# A nanobody against a HEAT repeat protein from Nocardia

The surface covered by this nanobody was a largely helical patch of a HEAT repeat domain-containing protein from Nocardia. It presented aromatic rings and aliphatic side chains among acidic and basic residues.

Target sequence: MERNRIREGLNSREWEVRCTAARALGTLLPDREALSDLTALLHDEDTAVQQESAESLSRHGGRAGLAIVLTELGRRAEDSDADYIAYRLRDLQIFEQVPIPCTAREMKAELTVEARAGLDQLEDLFDVDFTA

Starting nanobody: QVQLVESGGGLVQPGGSLRLSCAASGSISSLRFMGWYRQAPGEQRESVASMVGEDPTSYADSVKGRFTISRDNAKNTVALQMNSLKPEDTAVYYCHAYSRVRGVGTNYWGQGTQVTVSS

Predicted complex (target, then binder):
Amino acid sequence: MERNRIREGLNSREWEVRCTAARALGTLLPDREALSDLTALLHDEDTAVQQESAESLSRHGGRAGLAIVLTELGRRAEDSDADYIAYRLRDLQIFEQVPIPCTAREMKAELTVEARAGLDQLEDLFDVDFTA
Amino acid sequence: QVQLVESGGGLVQPGGSLRLSCAASGSISSLRFMGWYRQAPGEQRESVASMVGEDPTSYADSVKGRFTISRDNAKNTVALQMNSLKPEDTAVYYCHAYSRVRGVGTNYWGQGTQVTVSS
């Protein structure tokens, strides 16, 4: 029942409804289907939906969720729309005390080349806020 | 080539208000990611408010309900309206912008403006 409502929201034409679905998927993590759906939403046509998916993955997806978001940042280094994802992660660290840099450093040896590139970009772009 | 210039700081009594303004000039044609930071003596710099385009994205808990970030896109300026000021708001306030050109992202900082809240 709850999953059917979320599924309907994911198919909405309205970005606000898809954002709500992205947040709801976060509450289902570490569920495998929810993780897959959130990964797809990182490519949503609306950057607000991408930001909400990144937030759900970072807050509730553990190491796997954060690795997915970092991989996306690494793959999209030339895509300025990915900066919305990076900025959401910055806001989570700074304003919501989500320990993104700490978690990423703990798992650094396990990151793929792309995810490590994403972490490097995030640290380069926003490091003054993360380490100070 | 990009300059951020803050203005509006000063000395104010507790409960007072100030309005900070930040103007962007130079070679940047559009600044999407802007915000305000502050640094009190002996403390680390902290983010106060941030916005993307015309939409505020976050406020520090300590300023919610008292501070409002806003933007005038026509002038590439961002403002911070600071109401109900407290002594703990005393700090140097910095304008921040982030811009990405051809895959290269750069953080820009102003020189800062002093806000002092004292009786």

All structures and outcomes here were computed predictions, with no experimental check. Residues were numbered sequentially along each chain, not by an antibody scheme. Each design was made from the reference, the best design so far, and its mutations were carried forward only if it ranked higher.

## 1. G105E

Glutamate replaced the binder's G105, a CDR3 residue with no persistent target contact. Predicted binding was reduced, and the nanobody could not be placed reliably. An added acid near the target's D124 may have been repelled, or the loop may have needed glycine's flexibility.

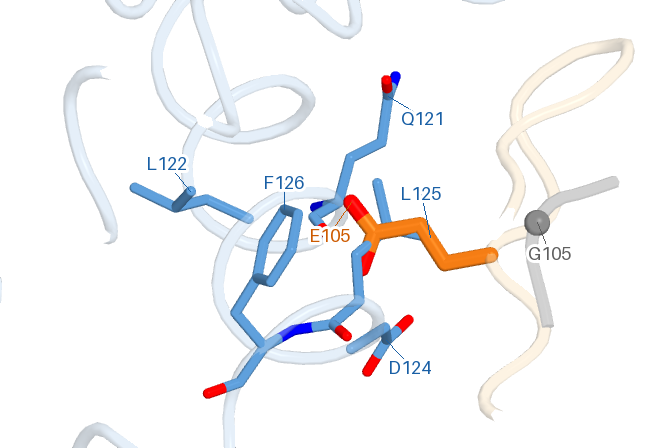
G105E overlaid on the reference pose near target D124 and L125, with the old residue gray, the new one orange and the target's residues blue. Only one of the repeated predictions is pictured each time, with dashes for its possible hydrogen bonds; the discussion ignores those that don't recur across predictions.

## 2. S50D and Y59Q

In CDR2, S50 lightly touched the target's R90 and D91, while Y59 grazed its F95. With aspartate and glutamine in their places, the design ranked lower. Its binding geometry was uncertain; repulsion between binder D50 and target D91 was plausible, but neither mutation was isolated.

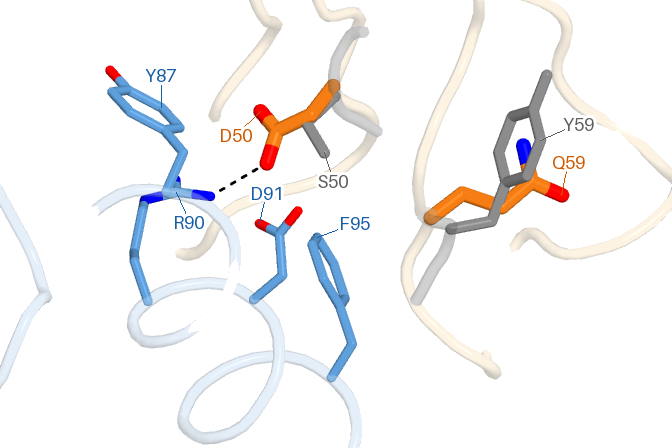
S50D and Y59Q beside target R90, D91 and F95.

## 3. T57R and Y98R

Arginines replaced CDR2's T57, which hydrogen-bonded to target D91, and CDR3's Y98, which rested against target L125. The modelled interaction got weaker. No dependable arrangement emerged, suggesting that extra positive charge alone was not enough, despite the target's nearby acids.

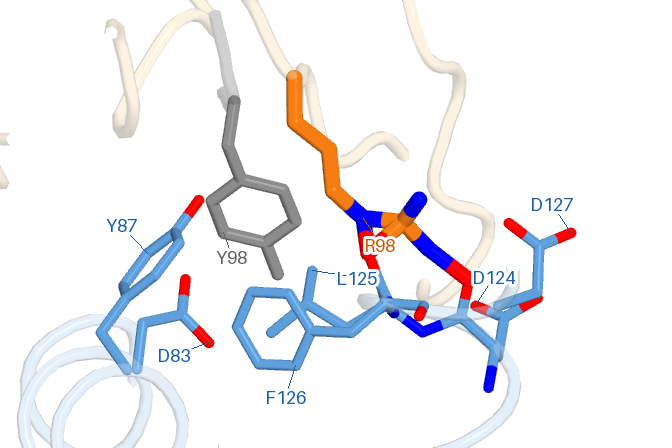
Y98R among target D83, Y87 and L125.

## 4. R32Y, Y98F and N107S

CDR1's R32 formed a salt bridge with target D81 and both touched and hydrogen-bonded to target Y84. In CDR3, Y98 met the target's L125, and N107 brushed its D124 and L125. The triple mutant was expected to be a weaker binder. Its contacts were unresolved, and losing arginine's charge was only one possible cause.

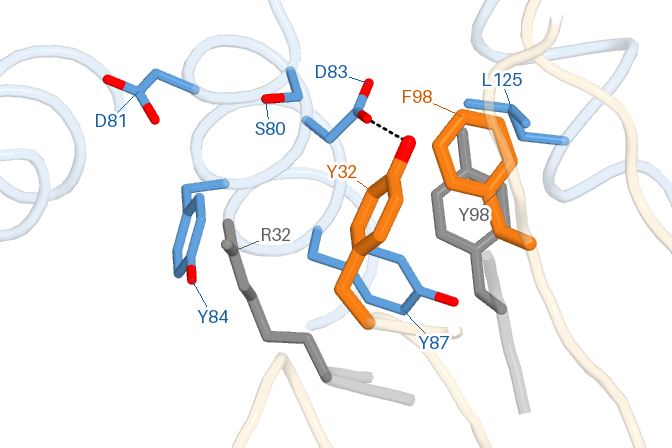
Y98F and R32Y with target D81, Y84, Y87 and L125.

## 5. T57N

The binder's T57, hydrogen-bonded to target D91, became asparagine. Predicted binding was essentially unchanged, and the starting nanobody remained the reference. N57 kept the bond, so either small polar side chain appeared adequate here.

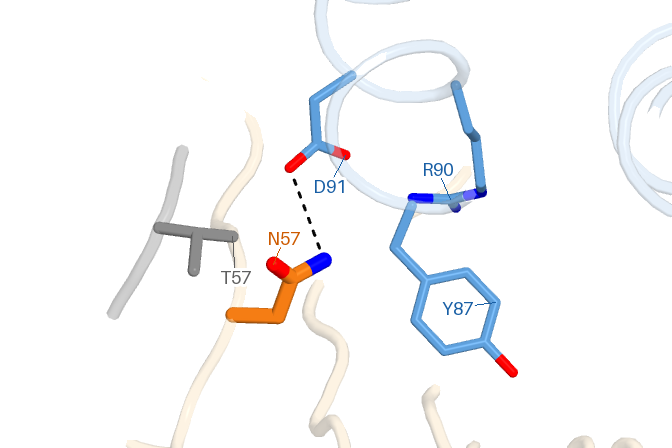
T57N near target Y87, R90 and D91.

## 6. F33Y, S58H and Y59L

CDR1's F33 lay against target Y87. In CDR2, S58 hydrogen-bonded to target D91 and contacted target F95, which the binder's Y59 also grazed. Together the three mutations reduced predicted binding. Without a trustworthy pose, the contacts could not show which was responsible.

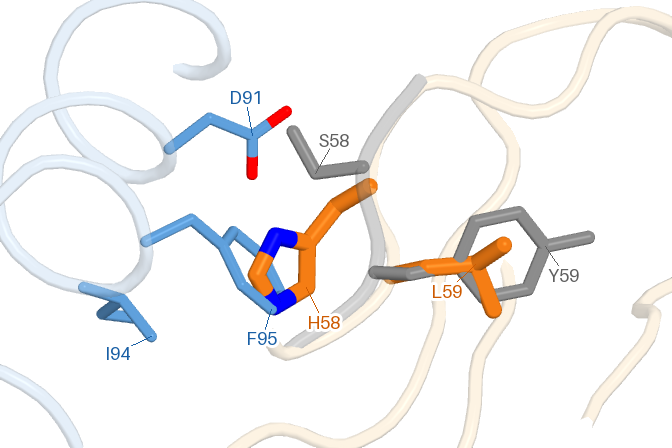
S58H and Y59L overlaid on the reference pose beside target D91, I94 and F95.

## 7. F33W

Tryptophan replaced the binder's F33, enlarging the ring that met target Y87. This design ranked lower and had no well-defined placement. The fused rings may have been too bulky for the space beside that tyrosine.

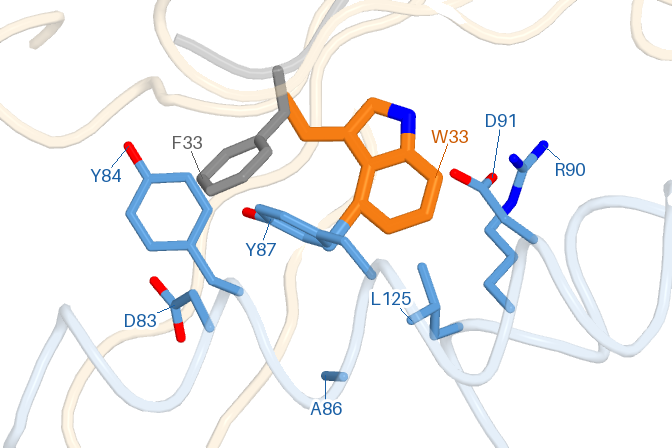
F33W among target Y84, Y87, R90 and D91.

## 8. S58D and Y98V

Aspartate replaced the binder's S58, a partner of target D91 and F95, and valine replaced its Y98, next to target L125. A weaker interaction was predicted, with no reliable geometry. Setting one carboxylate beside another may have hurt, as may shortening the side chain that reached the leucine.

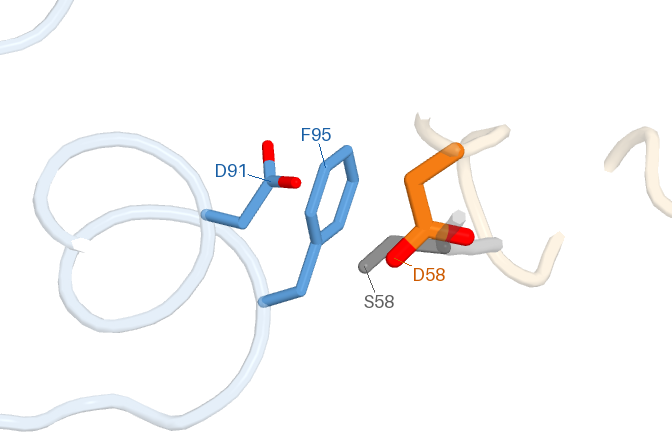
S58D beside target D91 and F95.

## 9. S58D, Y59K and Y98E

Charged residues replaced three neutral ones in the binder: S58 by target D91 and F95, Y59 at the edge of that same ring, and Y98 against target L125. Predicted binding fell, and the pose was again uncertain. Charges beside hydrophobic groups can be costly to strip of water, although no single mutation could be blamed.

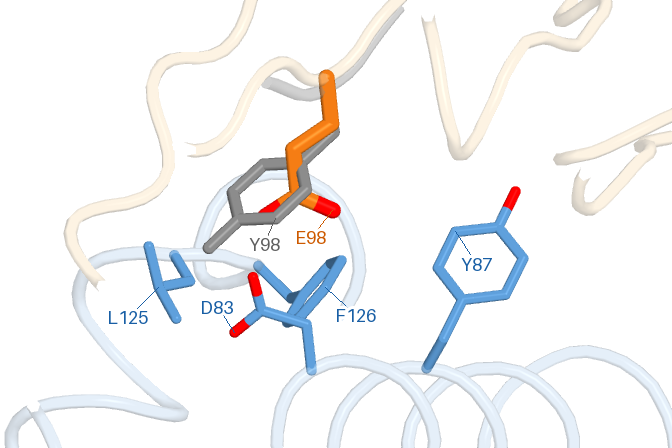
Y98E overlaid on the reference pose near target Y87, L125 and F126.

## 10. F33Y

This mutation added a hydroxyl to the binder's F33, the ring against target Y87. Predicted binding improved, and the design became the reference.

Y33 kept that contact and also touched and hydrogen-bonded to the target's R90 and D91. The nanobody shifted: its S50 met target F95, its Y37 left target D129, and its S47 lost a hydrogen bond to target R90. The hydroxyl probably helped by reaching polar partners that phenylalanine could not bond to. In hindsight, design 6 likely suffered from S58H, Y59L or both.

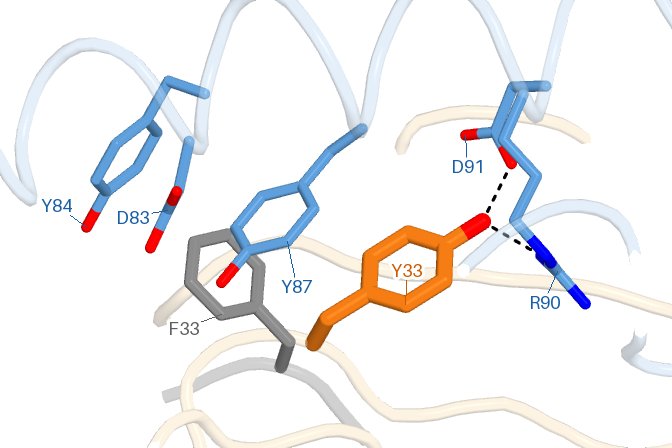
F33Y with target Y87, R90 and D91.

## 11. Y33M, V52L and S58R

The binder's Y33 engaged target Y87, R90 and D91. In CDR2, V52 lay against target Y84 and Y87, and S58 against target D91 and F95. Mutating all three weakened the modelled interaction.

M33 retained only target Y87, whereas L52 kept both tyrosines. R58 gained a salt bridge to target E96 but approached the positive target R88. That repulsion, or the hydrogen bonds lost from binder positions 33 and 50, may have outweighed the gain.

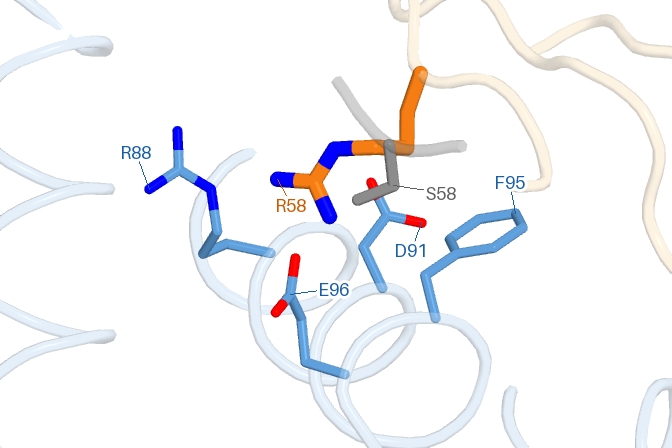
S58R among target R88, D91, F95 and E96.

## 12. P56R and Y98H

Arginine replaced CDR2's P56, which had no lasting target contact, and histidine replaced CDR3's Y98, then resting on target Y87 and L125. The design ranked higher and became the reference.

R56 formed salt bridges with the target's E52 and E55 and a hydrogen bond to its Q51, despite lying against the like-charged R88. H98 preserved the old contacts and added a hydrogen bond to target Y87. Either mutation could have supplied the improvement.

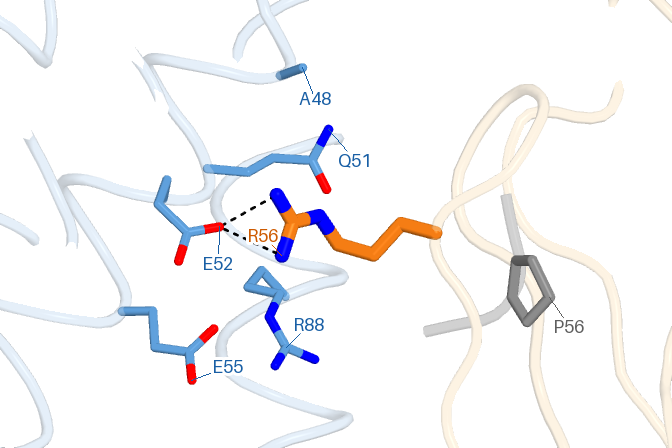
P56R near target Q51, E52, E55 and R88, with the earlier binder overlaid on the new pose.

## 13. Y33F and R56Y

These mutations removed the hydroxyl of binder Y33, bonded to target R90 and D91, and the charge of binder R56, paired with target E52 and E55. The result was expected to be a weaker binder.

F33 still touched target Y87 and R90 but made no hydrogen bonds, and Y56 traded the salt bridges for a hydrogen bond to target R88. The reversal at position 33 agreed with design 10, leaving the effect of R56Y unclear.

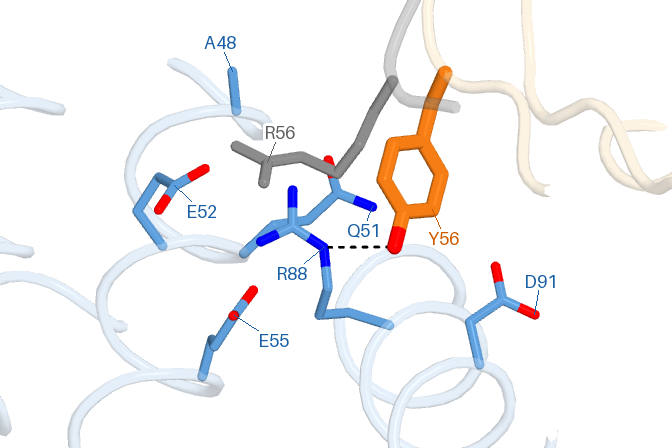
R56Y beside target E52, E55 and R88.

## 14. R32K

Lysine replaced the binder's R32, which contacted the target's S80, Y84 and Y87, hydrogen-bonded to that serine and formed a salt bridge with target D81. The modelled interaction got stronger, making this the reference.

K32 kept those contacts except the salt bridge, while the binder's H98 gained a backbone hydrogen bond to target Y87. The contacts did not readily explain the improvement, though lysine's smaller tip may have fitted more easily.

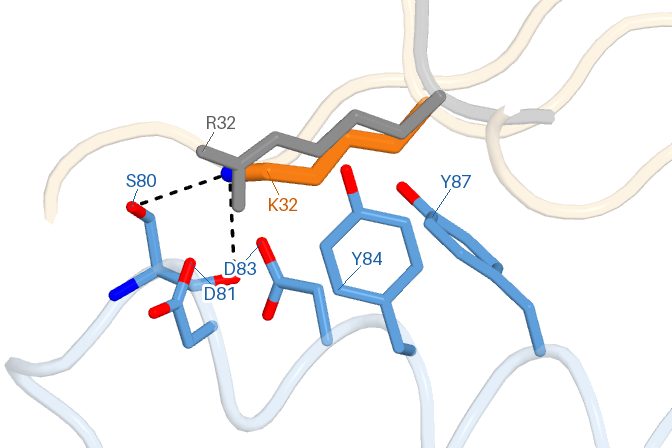
R32K with target S80, D81, Y84 and Y87.

## 15. Y33D, R56D and Y59F

Aspartates replaced the binder's Y33, which engaged target Y87, R90 and D91, and its R56, which bridged to target E52 and E55 beside R88. Binder Y59, grazing target F95, became phenylalanine. Predicted binding improved, and all three mutations entered the reference.

D33 still touched target Y87 and formed a salt bridge with target R90. D56 paired with the target's R88 and hydrogen-bonded to its Q51, although it sat near the acidic D91. F59 remained peripheral, and framework K64 gained a salt bridge to target E96. Pairing the target's arginines with acids was a likely benefit, but this design did not separate the contributions.

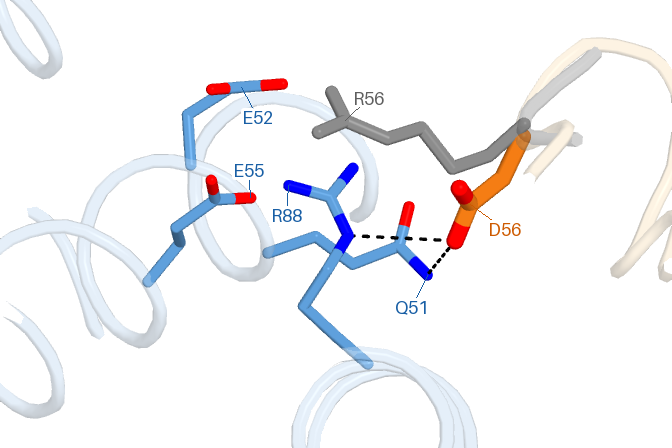
R56D among target Q51, E52, E55 and R88.

## 16. S58Y

Tyrosine replaced the binder's small S58, which sat against target D91 and F95. The design ranked far lower, and no credible pose was found. The large ring probably could not fit where serine had approached the helix.

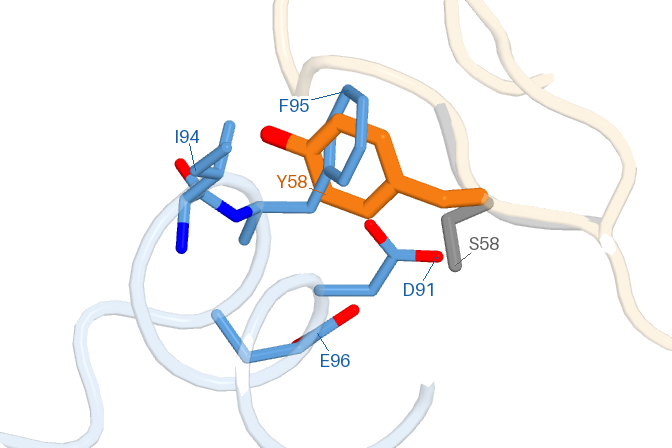
S58Y overlaid on the reference pose near target D91, I94, F95 and E96.

## 17. D33N

The binder's D33, touching target Y87 and paired with target R90, became its neutral amide. Predicted binding was reduced. N33 kept the tyrosine contact but lost the salt bridge, and binder S50 lost its hydrogen bond to the same arginine. Because the side chains were similar in size, the result pointed to the value of the negative charge.

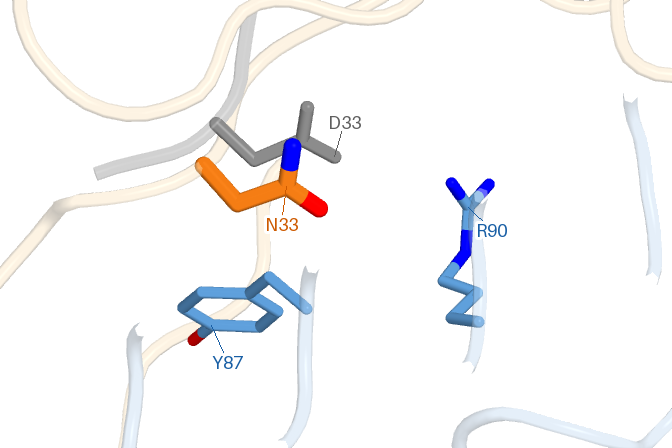
D33N beside target Y87 and R90.

## 18. S58T

Threonine added a methyl group to the binder's S58, next to target D91 and F95. The modelled interaction weakened. T58 kept only the phenylalanine contact, and the salt bridge between binder K64 and target E96 disappeared. Even a small branch seemed to disturb the fit.

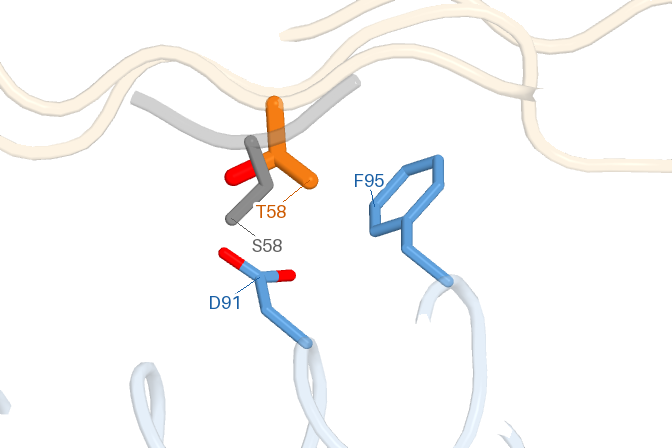
S58T beside target D91 and F95.

## What the target wants from a binder

Design 15 was the best overall and ranked far above the start. It carried R32K, F33D, P56D, Y59F and Y98H, and its interface was predicted with confidence.

Final nanobody: QVQLVESGGGLVQPGGSLRLSCAASGSISSLKDMGWYRQAPGEQRESVASMVGEDDTSFADSVKGRFTISRDNAKNTVALQMNSLKPEDTAVYYCHAHSRVRGVGTNYWGQGTQVTVSS

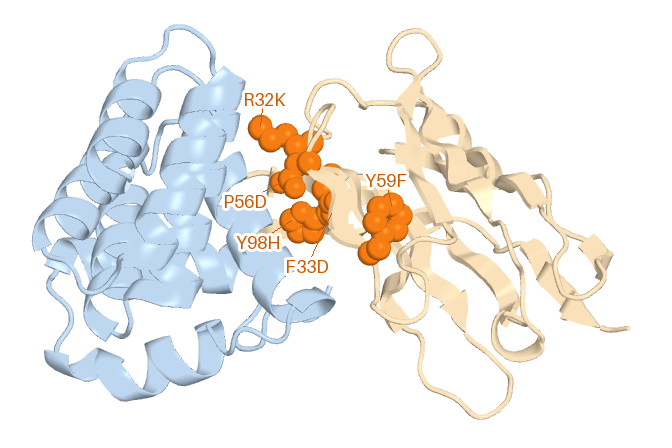
The final complex, with the target pale blue, the binder pale orange and side chains that differ from the start as orange spheres.

The predictions favored a binder that covered the target's Y84 and Y87 while pairing with the surrounding charges. Binder K32 and V52 lay against both rings, with lysine preferred to arginine at 32. Position 33 did best when it also bonded to target R90: tyrosine surpassed phenylalanine, and aspartate surpassed asparagine. At 56, either charge appeared in an improved design, arginine reaching target E52 and E55 and aspartate reaching target R88.

In CDR3, H98 contacted target Y87, L125 and F126, R100 paired with target D83, and the G105 backbone bonded to that of target D124. Histidine at 98 offered both a ring and hydrogen bonding, although it was never tested alone.

Around target D91 and F95, the favored design kept serines at binder positions 47, 50 and 58, and every design that replaced S58 ranked lower. The predictions argued most directly against bulk or branching at 58, tryptophan at 33 and glutamate at 105.